# Nanobody design against a Sphingomonadales copper-binding protein

The starting design was a 123-residue nanobody (VHH), modelled against a strand and nearby loops of a copper-binding protein from Sphingomonadales. All structures and binding effects described here were computed, and none was measured.

Target sequence, possibly one domain of the protein: MKKTLMIATLMAVPLTLSACGKKTEQPAPVATQAMDKQAMDAMAAPAAPKTGSGEGKVVSVNASTGAITIEHGPIQQIDWPAMTMGFTAKPELLKGIAAGDKVAFEIKGSGENYEVTSIRKE

Starting binder sequence: QVQLQESGGGLVQAGGSLRLSCAASERTFSRYDIGWFRQAPGREREFLAQITRKLGLTYYAESVKDRTTISRDNAKNTVYLEMNNLNADDTGIYFCAAGRPGGPLQEKDVEYWGQGTQVTVSS

Structure prediction before any mutation:
């Protein structure tokens, strides 16, 4: 396995127009940095945001930090099974929410975690 | 280079507890969510728990949430799985896994697997 197929992002066909003939390979390293898996990980673009809605029971909440853990049913919009998950939320959304509450909520992904964007007691 | 290494498996008594360790390379620990899967004989590998890379948020499969804790030690680049009240159905190979799904890990999201550690629960 080559370290990075895309390491070989060549100049626009400097001495061998890539049109010249061989399986179009990736471009020259001189115009690009050498990249390994660690560098590629650091440069990876975030995934597109995903959104969903669910219902569940609040397991714990810390309104001062904006942390909430919900034992929730399936979130079908993003194909999640029933799980117990921690989320972030703006602290003001969590006012009046307590452990044991049954809630309906909406979430949005931000690359590394999911944020509760609306929540209400049921 | 080994990215993930499990330890702590072995024979345990029913009703007992296990504590597994997953030692990660520094770069894997800081850049990936780390979780645990297990595979019982003749069954598909199943997700157990996950800890997210920056915020340390925890995710648990419902089947084990009441008796399972995932945690980490940032100084040792190590993730732990503790599971209590074991029974024979907990017998299997336990795998540490690393990925970056932006949500719960699925097998397709796993970029690195550990070698697995056997846990056998005797009755």
């Amino acid at each position: 396995m080559k370290k990075t197929l895309m390491i070989a992002t060549l100049m626009a066909v400097p001495l061998t127009l890539s049109a010249c003939g061989k399986k179009t390979e990736q471009p020259a390293p001189v115009a690009t940095q050498a990249m390994d898996k660690q560098a590629m990980d650091a440069m990876a673009a975030p995934a597109a945001p995903k959104t969903g809605s669910g219902e569940g029971k609040v397991v714990s909440v810390n309104a001062s930090t904006g942390a909430i853990t919900i034992e929730h049913g399936p979130i079908q919009q993003i194909d999640w099974p029933a799980m117990t998950m921690g989320f972030t939320a703006k602290p003001e959304l969590l006012k009046g929410i307590a452990a044991g509450d049954k809630v309906a909520f909406e979430i949005k992904g931000s690359g590394e975690n999911y944020e509760v964007t609306s929540i209400r007691k049921e | 280079q080994v990215q993930l290494q499990e330890s702590g498996g072995g024979l345990v008594q029913a009703g007992g507890s296990l504590r597994l360790s997953c030692a990660a390379s520094e770069r894997t620990f800081s850049r990936y969510d780390i979780g645990w899967f297990r595979q019982a004989p003749g069954r598909e590998r199943e997700f157990l728990a996950q800890i997210t890379r920056k915020l340390g948020l925890t995710y648990y499969a419902e089947s084990v949430k009441d008796r399972t804790t995932i945690s980490r030690d940032n100084a040792k680049n190590t993730v732990y799985l503790e599971m209590n009240n074991l029974n024979a159905d907990d017998t299997g190979i336990y795998f540490c896994a690393a990925g970056r799904p932006g949500g719960p890990l699925q097998e397709k999201d796993v970029e690195y697997w550990g070698q697995g550690t056997q846990v056998t629960v005797s009755s």

Residues are numbered sequentially along each chain, not by an antibody scheme.

The binder's CDR2 and the framework after it lay along the target strand from Met83 to Thr88. Binder Thr58 and Tyr60 made backbone-to-backbone hydrogen bonds with target Gly86 and Thr84, respectively. Around this pairing, binder Leu57 rested on target Gly86 and Phe87, binder Tyr59 on target Met85, and binder Phe47 on target Met83. Pro104 of CDR3 sat against target Trp80, Met83 and Met85.

Charged residues flanked this largely nonpolar patch. Binder Arg53 and Lys54 formed salt bridges with target Glu112, and binder Lys65 formed one with target Glu71. Binder Glu62 hydrogen-bonded to target Thr84 but also lay near the like charge of Glu71. Each trial was made from, and compared with, the best design so far, called the incumbent.

Trial 1. The Q106K change was predicted to help binding. Binder position 106, in CDR3, only grazed target Asp79, both before and after. A lysine near this acidic loop residue may have added electrostatic attraction, although no salt bridge appeared. The variant became the incumbent, and Lys106 was carried forward.

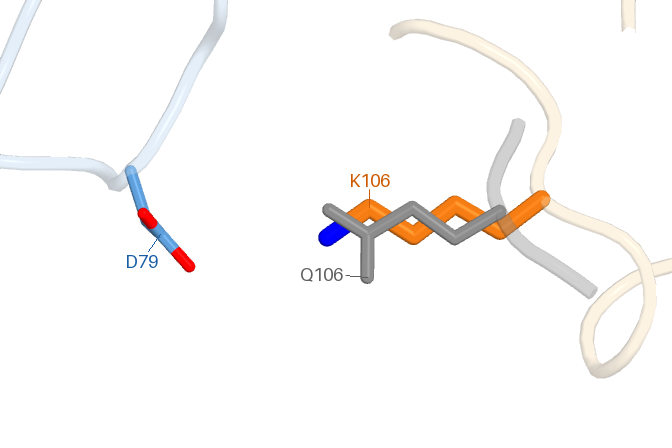
Q106K beside target Asp79, with the old side chain in gray, the new one in orange and the target in blue. Each close-up shows one of several predicted models, with close polar atoms joined by dashes; the description keeps to bonds found in a majority of the models.

Trial 2. With T52N, K54Y and G103H, the binder was predicted to grip the target far worse. Binder Lys54 had formed a salt bridge with target Glu112, which binder Thr52 also brushed, while Gly103 in CDR3 had lightly touched target Trp80 and Tyr114. The variant could not be placed reliably. Losing a positive charge beside Glu112 was a plausible cause, but the changes were not tested separately. None was kept.

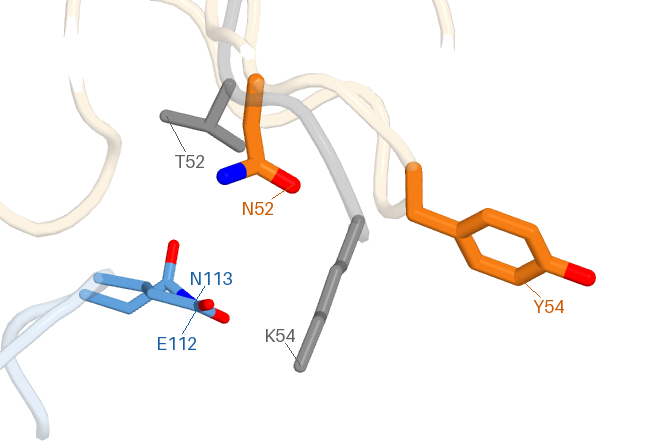
K54Y and T52N near target Glu112 and Asn113, with the variant laid onto the earlier pose.

Trial 3. T28I, within the binder's CDR1, strongly disfavored predicted binding. Thr28 had made no steady contact with the target, yet replacing it with a nonpolar isoleucine left the complex without a dependable pose. The contacts did not explain this result, and Thr28 stayed.

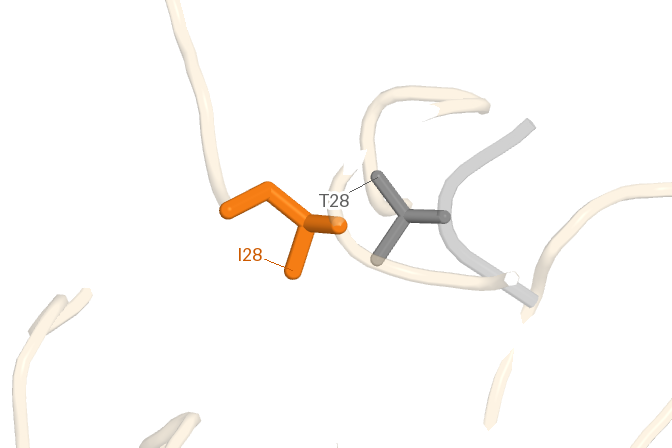
T28I, with no target residue close enough to be drawn.

Trial 4. With G56D included, the binder was expected to fall far short of the incumbent. Gly56 lay in CDR2 without a lasting target contact, and the variant's placement was uncertain. Glycine permits backbone shapes that other residues adopt less easily, and aspartate also adds a charge. Either might have mattered in this particular sequence, but the contacts offered no evidence for it. The incumbent was retained.

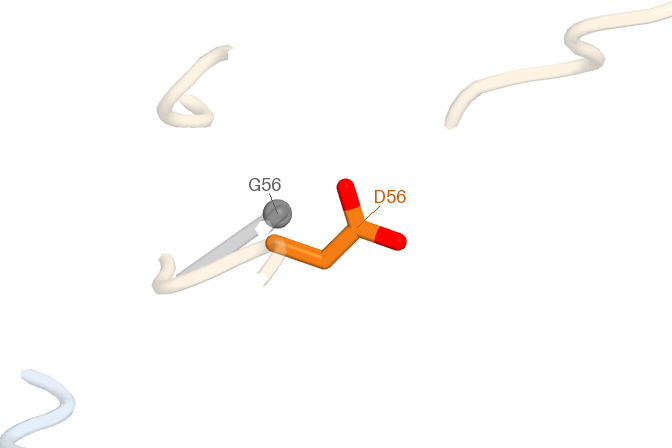
G56D laid onto the earlier pose, with no target residue near enough to show.

Trial 5. The computed consequence of L55H for complex formation was a large loss. Leu55 in CDR2 had only skimmed target Thr88 and Asn113, whereas the histidine packed against both. Elsewhere, binder Glu62 lost its hydrogen bond to the backbone of target Thr84. Closer contact at one end of the strand may have disturbed the fit at the other, though that remained an inference. Leu55 was kept.

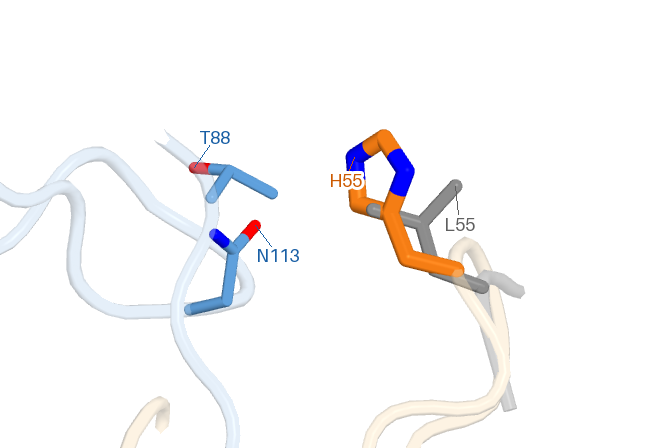
L55H with target Thr88 and Asn113.

Trial 6. Once Y59F was made, the modelled interaction was severely undermined. Tyr59 in CDR2 had lain against target Met85, and with phenylalanine no trustworthy pose emerged. The change removed only the hydroxyl, which suggested that an aromatic ring alone was not enough here. No hydrogen bond from that hydroxyl to the target had been identified, so its role stayed unclear. The change was dropped.

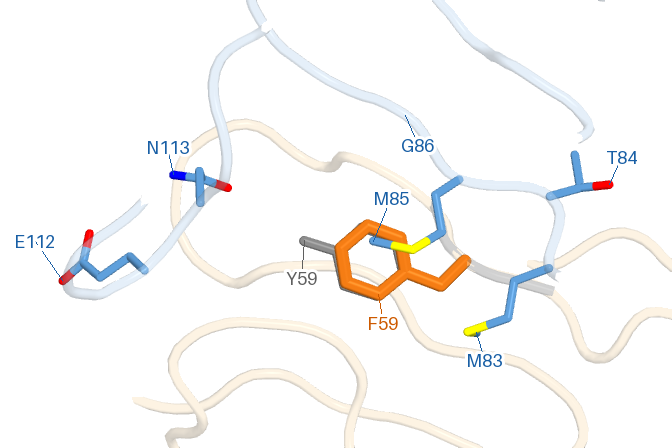
Y59F laid onto the earlier pose, with target Met83 to Gly86, Glu112 and Asn113.

Trial 7. The T58N change was predicted to hurt binding badly. Binder Thr58 had paired with target Gly86 through its backbone, and the variant found no well-defined position on the target. Asparagine can in principle make the same bond, so the effect was probably indirect. Threonine's branched side chain favors an extended strand and may have held this part of CDR2 in shape. Thr58 was retained.

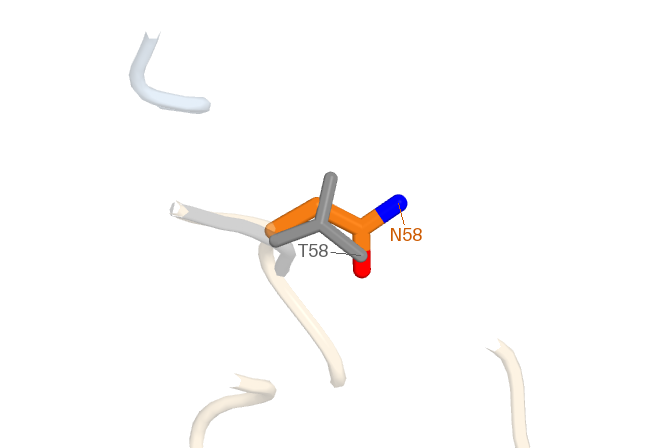
T58N, shown without target residues because none was close enough to draw.

Trial 8. With L57S, Y59I and G102Y, the binder's predicted grip was far worse. The pose shifted, and the new Tyr102 in CDR3 lay against target Lys50, Ile78, Trp80, Gly109 to Gly111 and Tyr114, hydrogen-bonding to the backbones of Lys50 and Gly109. Binder Arg53, Leu55 and Gly103 also gained contacts. However, binder Ser57 merely brushed target Gly86, where leucine had covered Gly86, Phe87 and Asn113. Binder Ile59 still met target Met85, but binder Pro104 lost that methionine and binder Phe47 lost target Met83. The new contacts apparently did not make up for thinner packing along the strand. All three changes were discarded.

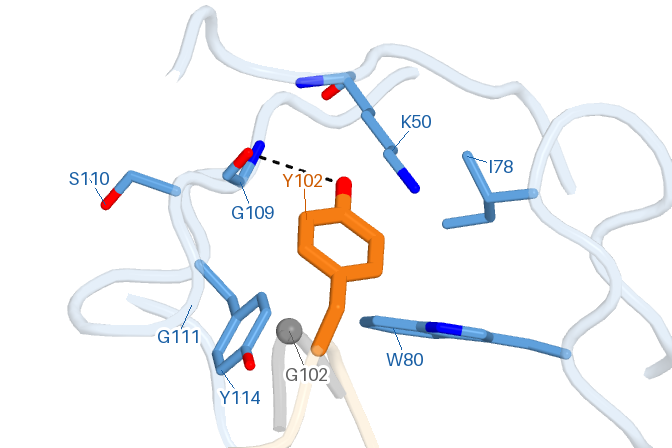
G102Y among target Lys50, Ile78, Trp80, Gly109 to Gly111 and Tyr114, with the old binder laid onto the new pose.

Trial 9. S30R, G56D and E111V, one in each CDR, together favored predicted binding. Binder positions 30 and 56 had no steady target contact before or after, and Val111 made only a new glancing contact with target Gln38, in a helix. The pose shifted, and binder Lys54 gained a backbone hydrogen bond to target Asn113. Binder Glu62 gave up its packing on target Met83 and its hydrogen bonds to Thr84, while binder Asp33 and Asp66 came near the like charges of target Glu112 and Glu71, respectively. These mixed contacts did not clearly explain the gain, though a more positive net charge may have suited the acidic residues around the site. G56D alone had fared very poorly in trial 4, so its effect seemed to depend on the accompanying changes. All three were carried forward in the new incumbent.

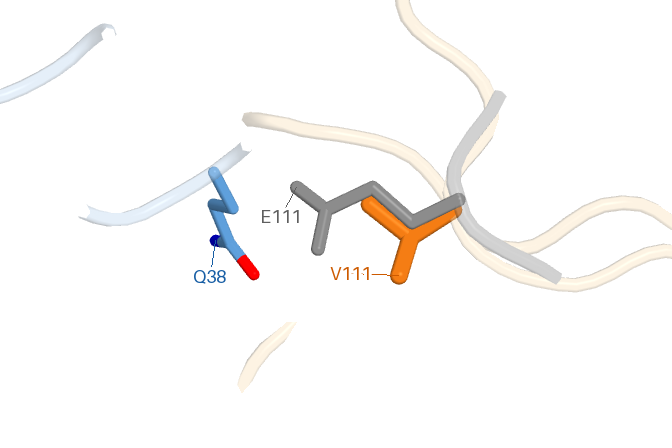
E111V near target Gln38, with the old binder laid onto the new pose.

Trial 10. Carrying I34V, L57N and R100P, the binder was expected to underperform the incumbent by a wide margin. Binder Ile34 had made no steady contact, Arg100 had just reached target Asp41, and Leu57 had covered target Gly86, Phe87 and Asn113. No reliable complex was obtained. A polar asparagine may have suited the surface at Phe87 poorly, as serine may have in trial 8, but a proline could equally have distorted CDR3. The incumbent stood.

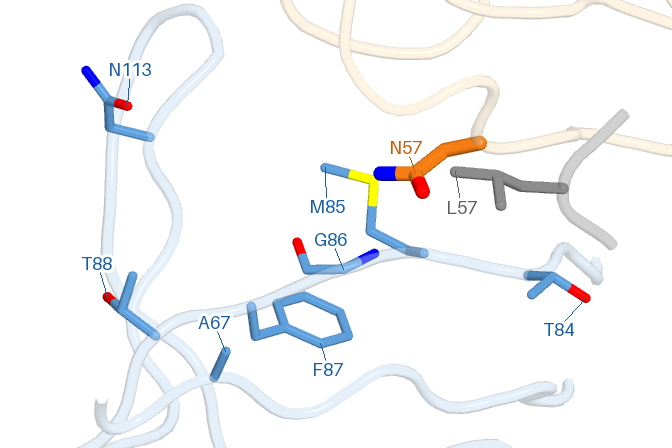
L57N with target Ala67, Thr84 to Thr88 and Asn113.

Trial 11. For R100K, the computed effect on complex formation was about nil. Arg100 in CDR3 had touched target Asp41 only lightly; the lysine made no steady contact, and the pose shifted. The charge was conserved, and the marginal contact with this target helix appeared dispensable. With no clear gain, Arg100 stayed.

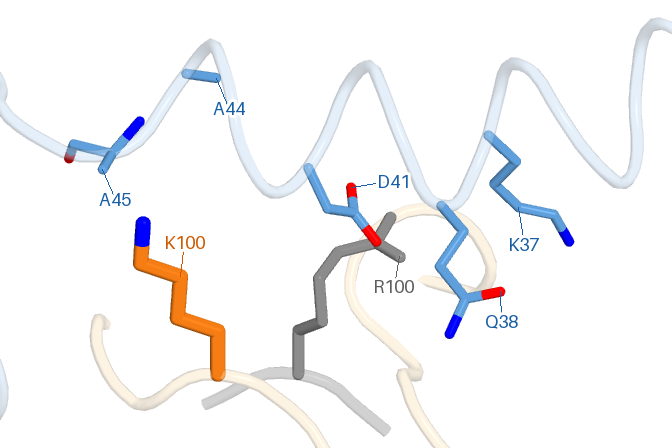
R100K with target Lys37, Gln38, Asp41, Ala44 and Ala45.

Trial 12. Once Y32W, L57F and P104L were made, the predicted interaction was greatly weakened. Binder Tyr32 had only grazed target Gln38, but Leu57 had sat over target Gly86, Phe87 and Asn113, and Pro104 against target Trp80, Met83 and Met85. The variant had no convincing pose. Each replacement was hydrophobic and larger, so a mismatch of shape was plausible, though no single change could be blamed. None was carried forward.

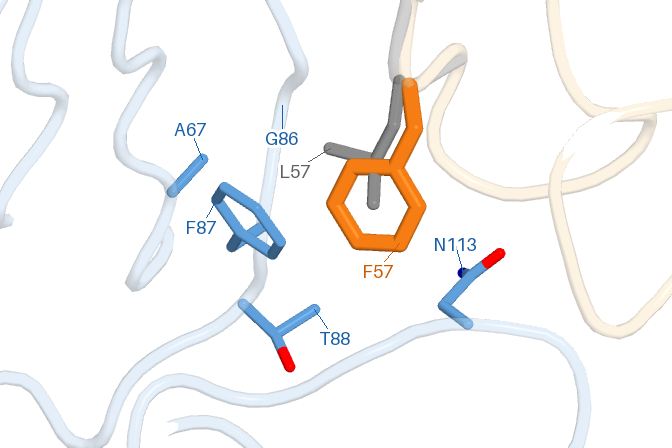
L57F laid onto the earlier pose, with target Ala67, Gly86, Phe87, Thr88 and Asn113.

Trial 13. The Y59L change sharply hurt predicted binding. Binder Leu59 still packed against target Met85, but the pose moved. Binder Phe47 lost its packing on target Met83, as did binder Tyr60 on target Thr84. Binder Glu62 regained its contacts with those two residues, and binder Asp33 no longer sat near target Glu112, yet this did not compensate. Together with trial 6, the result suggested that tyrosine helped seat the binder in a way that nonpolar contact with Met85 alone could not. Tyr59 was kept.

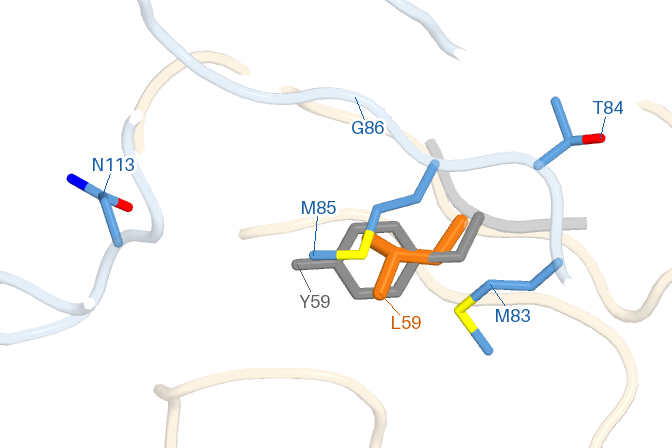
Y59L with target Met83 to Gly86 and Asn113.

Trial 14. With R53Y, L57W and P104S, the modelled binder gripped the target far worse. The changes removed the charge that binder Arg53 had paired with target Glu112, put a bulky ring where binder Leu57 had met target Phe87, and placed a polar serine where proline had faced the target's tryptophan and methionines. Any of these could have done the damage, and the pose was too uncertain to distinguish them. The variant was set aside.

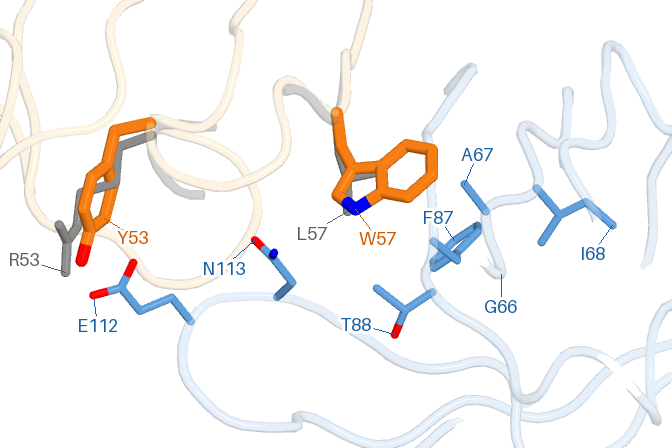
L57W and R53Y laid onto the earlier pose, with target Gly66 to Ile68, Phe87, Thr88, Glu112 and Asn113.

Trial 15. T58I, G103L and P104I, within the binding region, heavily disfavored predicted binding. Binder Thr58 had paired with target Gly86, Gly103 had skimmed target Trp80, Glu112 and Tyr114, and Pro104 had occupied the nonpolar patch. The variant could not be positioned with confidence. Isoleucine preserved threonine's branching but not its hydroxyl, and the larger CDR3 side chains may have crowded the surface near target Trp80. These effects could not be separated, and the incumbent remained.

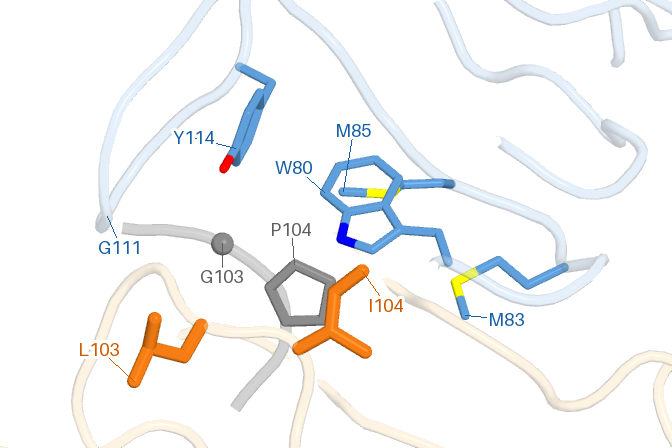
P104I and G103L with target Trp80, Met83, Met85, Gly111 and Tyr114.

Trial 16. With L55S, Y59V and P104T included, the binder was expected to trail far behind the incumbent. Binder Leu55 had lightly touched target Thr88 and Asn113, while Tyr59 and Pro104 had both pressed on target Met85. No dependable pose resulted. Replacing both partners of that methionine probably disrupted the packing around it, although losing tyrosine alone had been enough for a large drop in earlier trials. The changes were dropped.

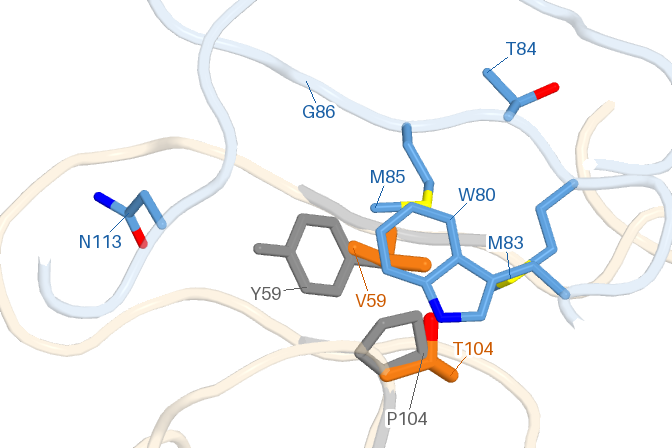
Y59V and P104T laid onto the earlier pose, with target Trp80, Met83 to Gly86 and Asn113.

Trial 17. The predicted consequence of Y59Q, G102Y and P104L for complex formation was a large loss. Both binder partners of target Met85 were again replaced, along with binder Gly102, which in the incumbent made a backbone-to-backbone hydrogen bond with target Glu112. The binding mode was left unresolved. A tyrosine at 102 might have altered the path of CDR3, but its share of the loss was not isolated. The incumbent was unchanged.

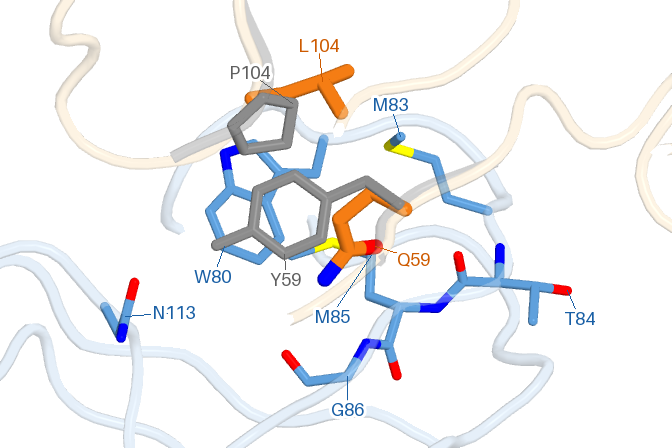
P104L and Y59Q laid onto the earlier pose, with target Trp80, Met83 to Gly86 and Asn113.

The best design overall came from trial 9 and carried S30R, G56D, Q106K and E111V. It was predicted to bind far better than the starting design, and its interface was modelled with confidence.

Final binder sequence: QVQLQESGGGLVQAGGSLRLSCAASERTFRRYDIGWFRQAPGREREFLAQITRKLDLTYYAESVKDRTTISRDNAKNTVYLEMNNLNADDTGIYFCAAGRPGGPLKEKDVVYWGQGTQVTVSS

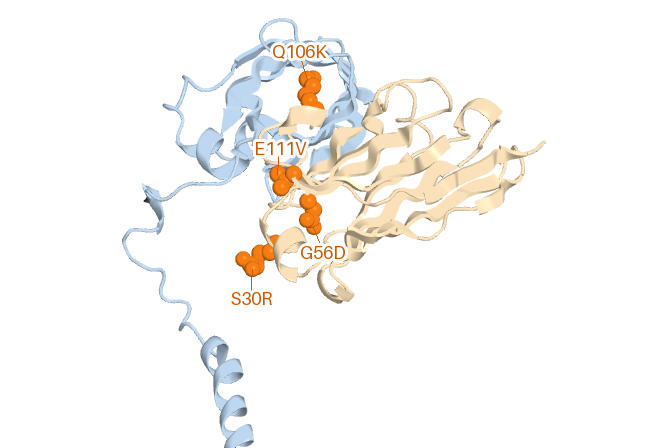
The whole final complex, with the target in pale blue, the binder in pale orange and the side chains that differ from the start as orange spheres.

For this target, the predictions favored a binder that paired its backbone with the exposed strand, through Thr58 and Tyr60, and covered the adjoining nonpolar surface. The clearest side-chain preferences were tyrosine at binder position 59, over target Met85, and threonine rather than asparagine at 58. The best design also kept a medium-sized aliphatic Leu57 on target Phe87, a compact Pro104 against target Trp80, Met83 and Met85, and an aromatic Phe47 on Met83. That evidence was less direct, since 57 and 104 were changed only in combinations and 47 was never varied.

Around this core, the favored design met target Glu112 with binder Arg53, Lys54, Pro101 and the backbone of Gly102, and target Glu71 with the positive charge of binder Lys65. The predicted gains came from peripheral changes that left these residues intact and made the binder more positive overall. The predictions argued against replacing Tyr59, even conservatively, against combinations that put polar or bulkier residues at 57 or 104 or removed a positive charge beside target Glu112, and against adding contacts at the expense of those along the strand. Nor was a position safe to change merely because it made little contact, as T28I and L55H showed.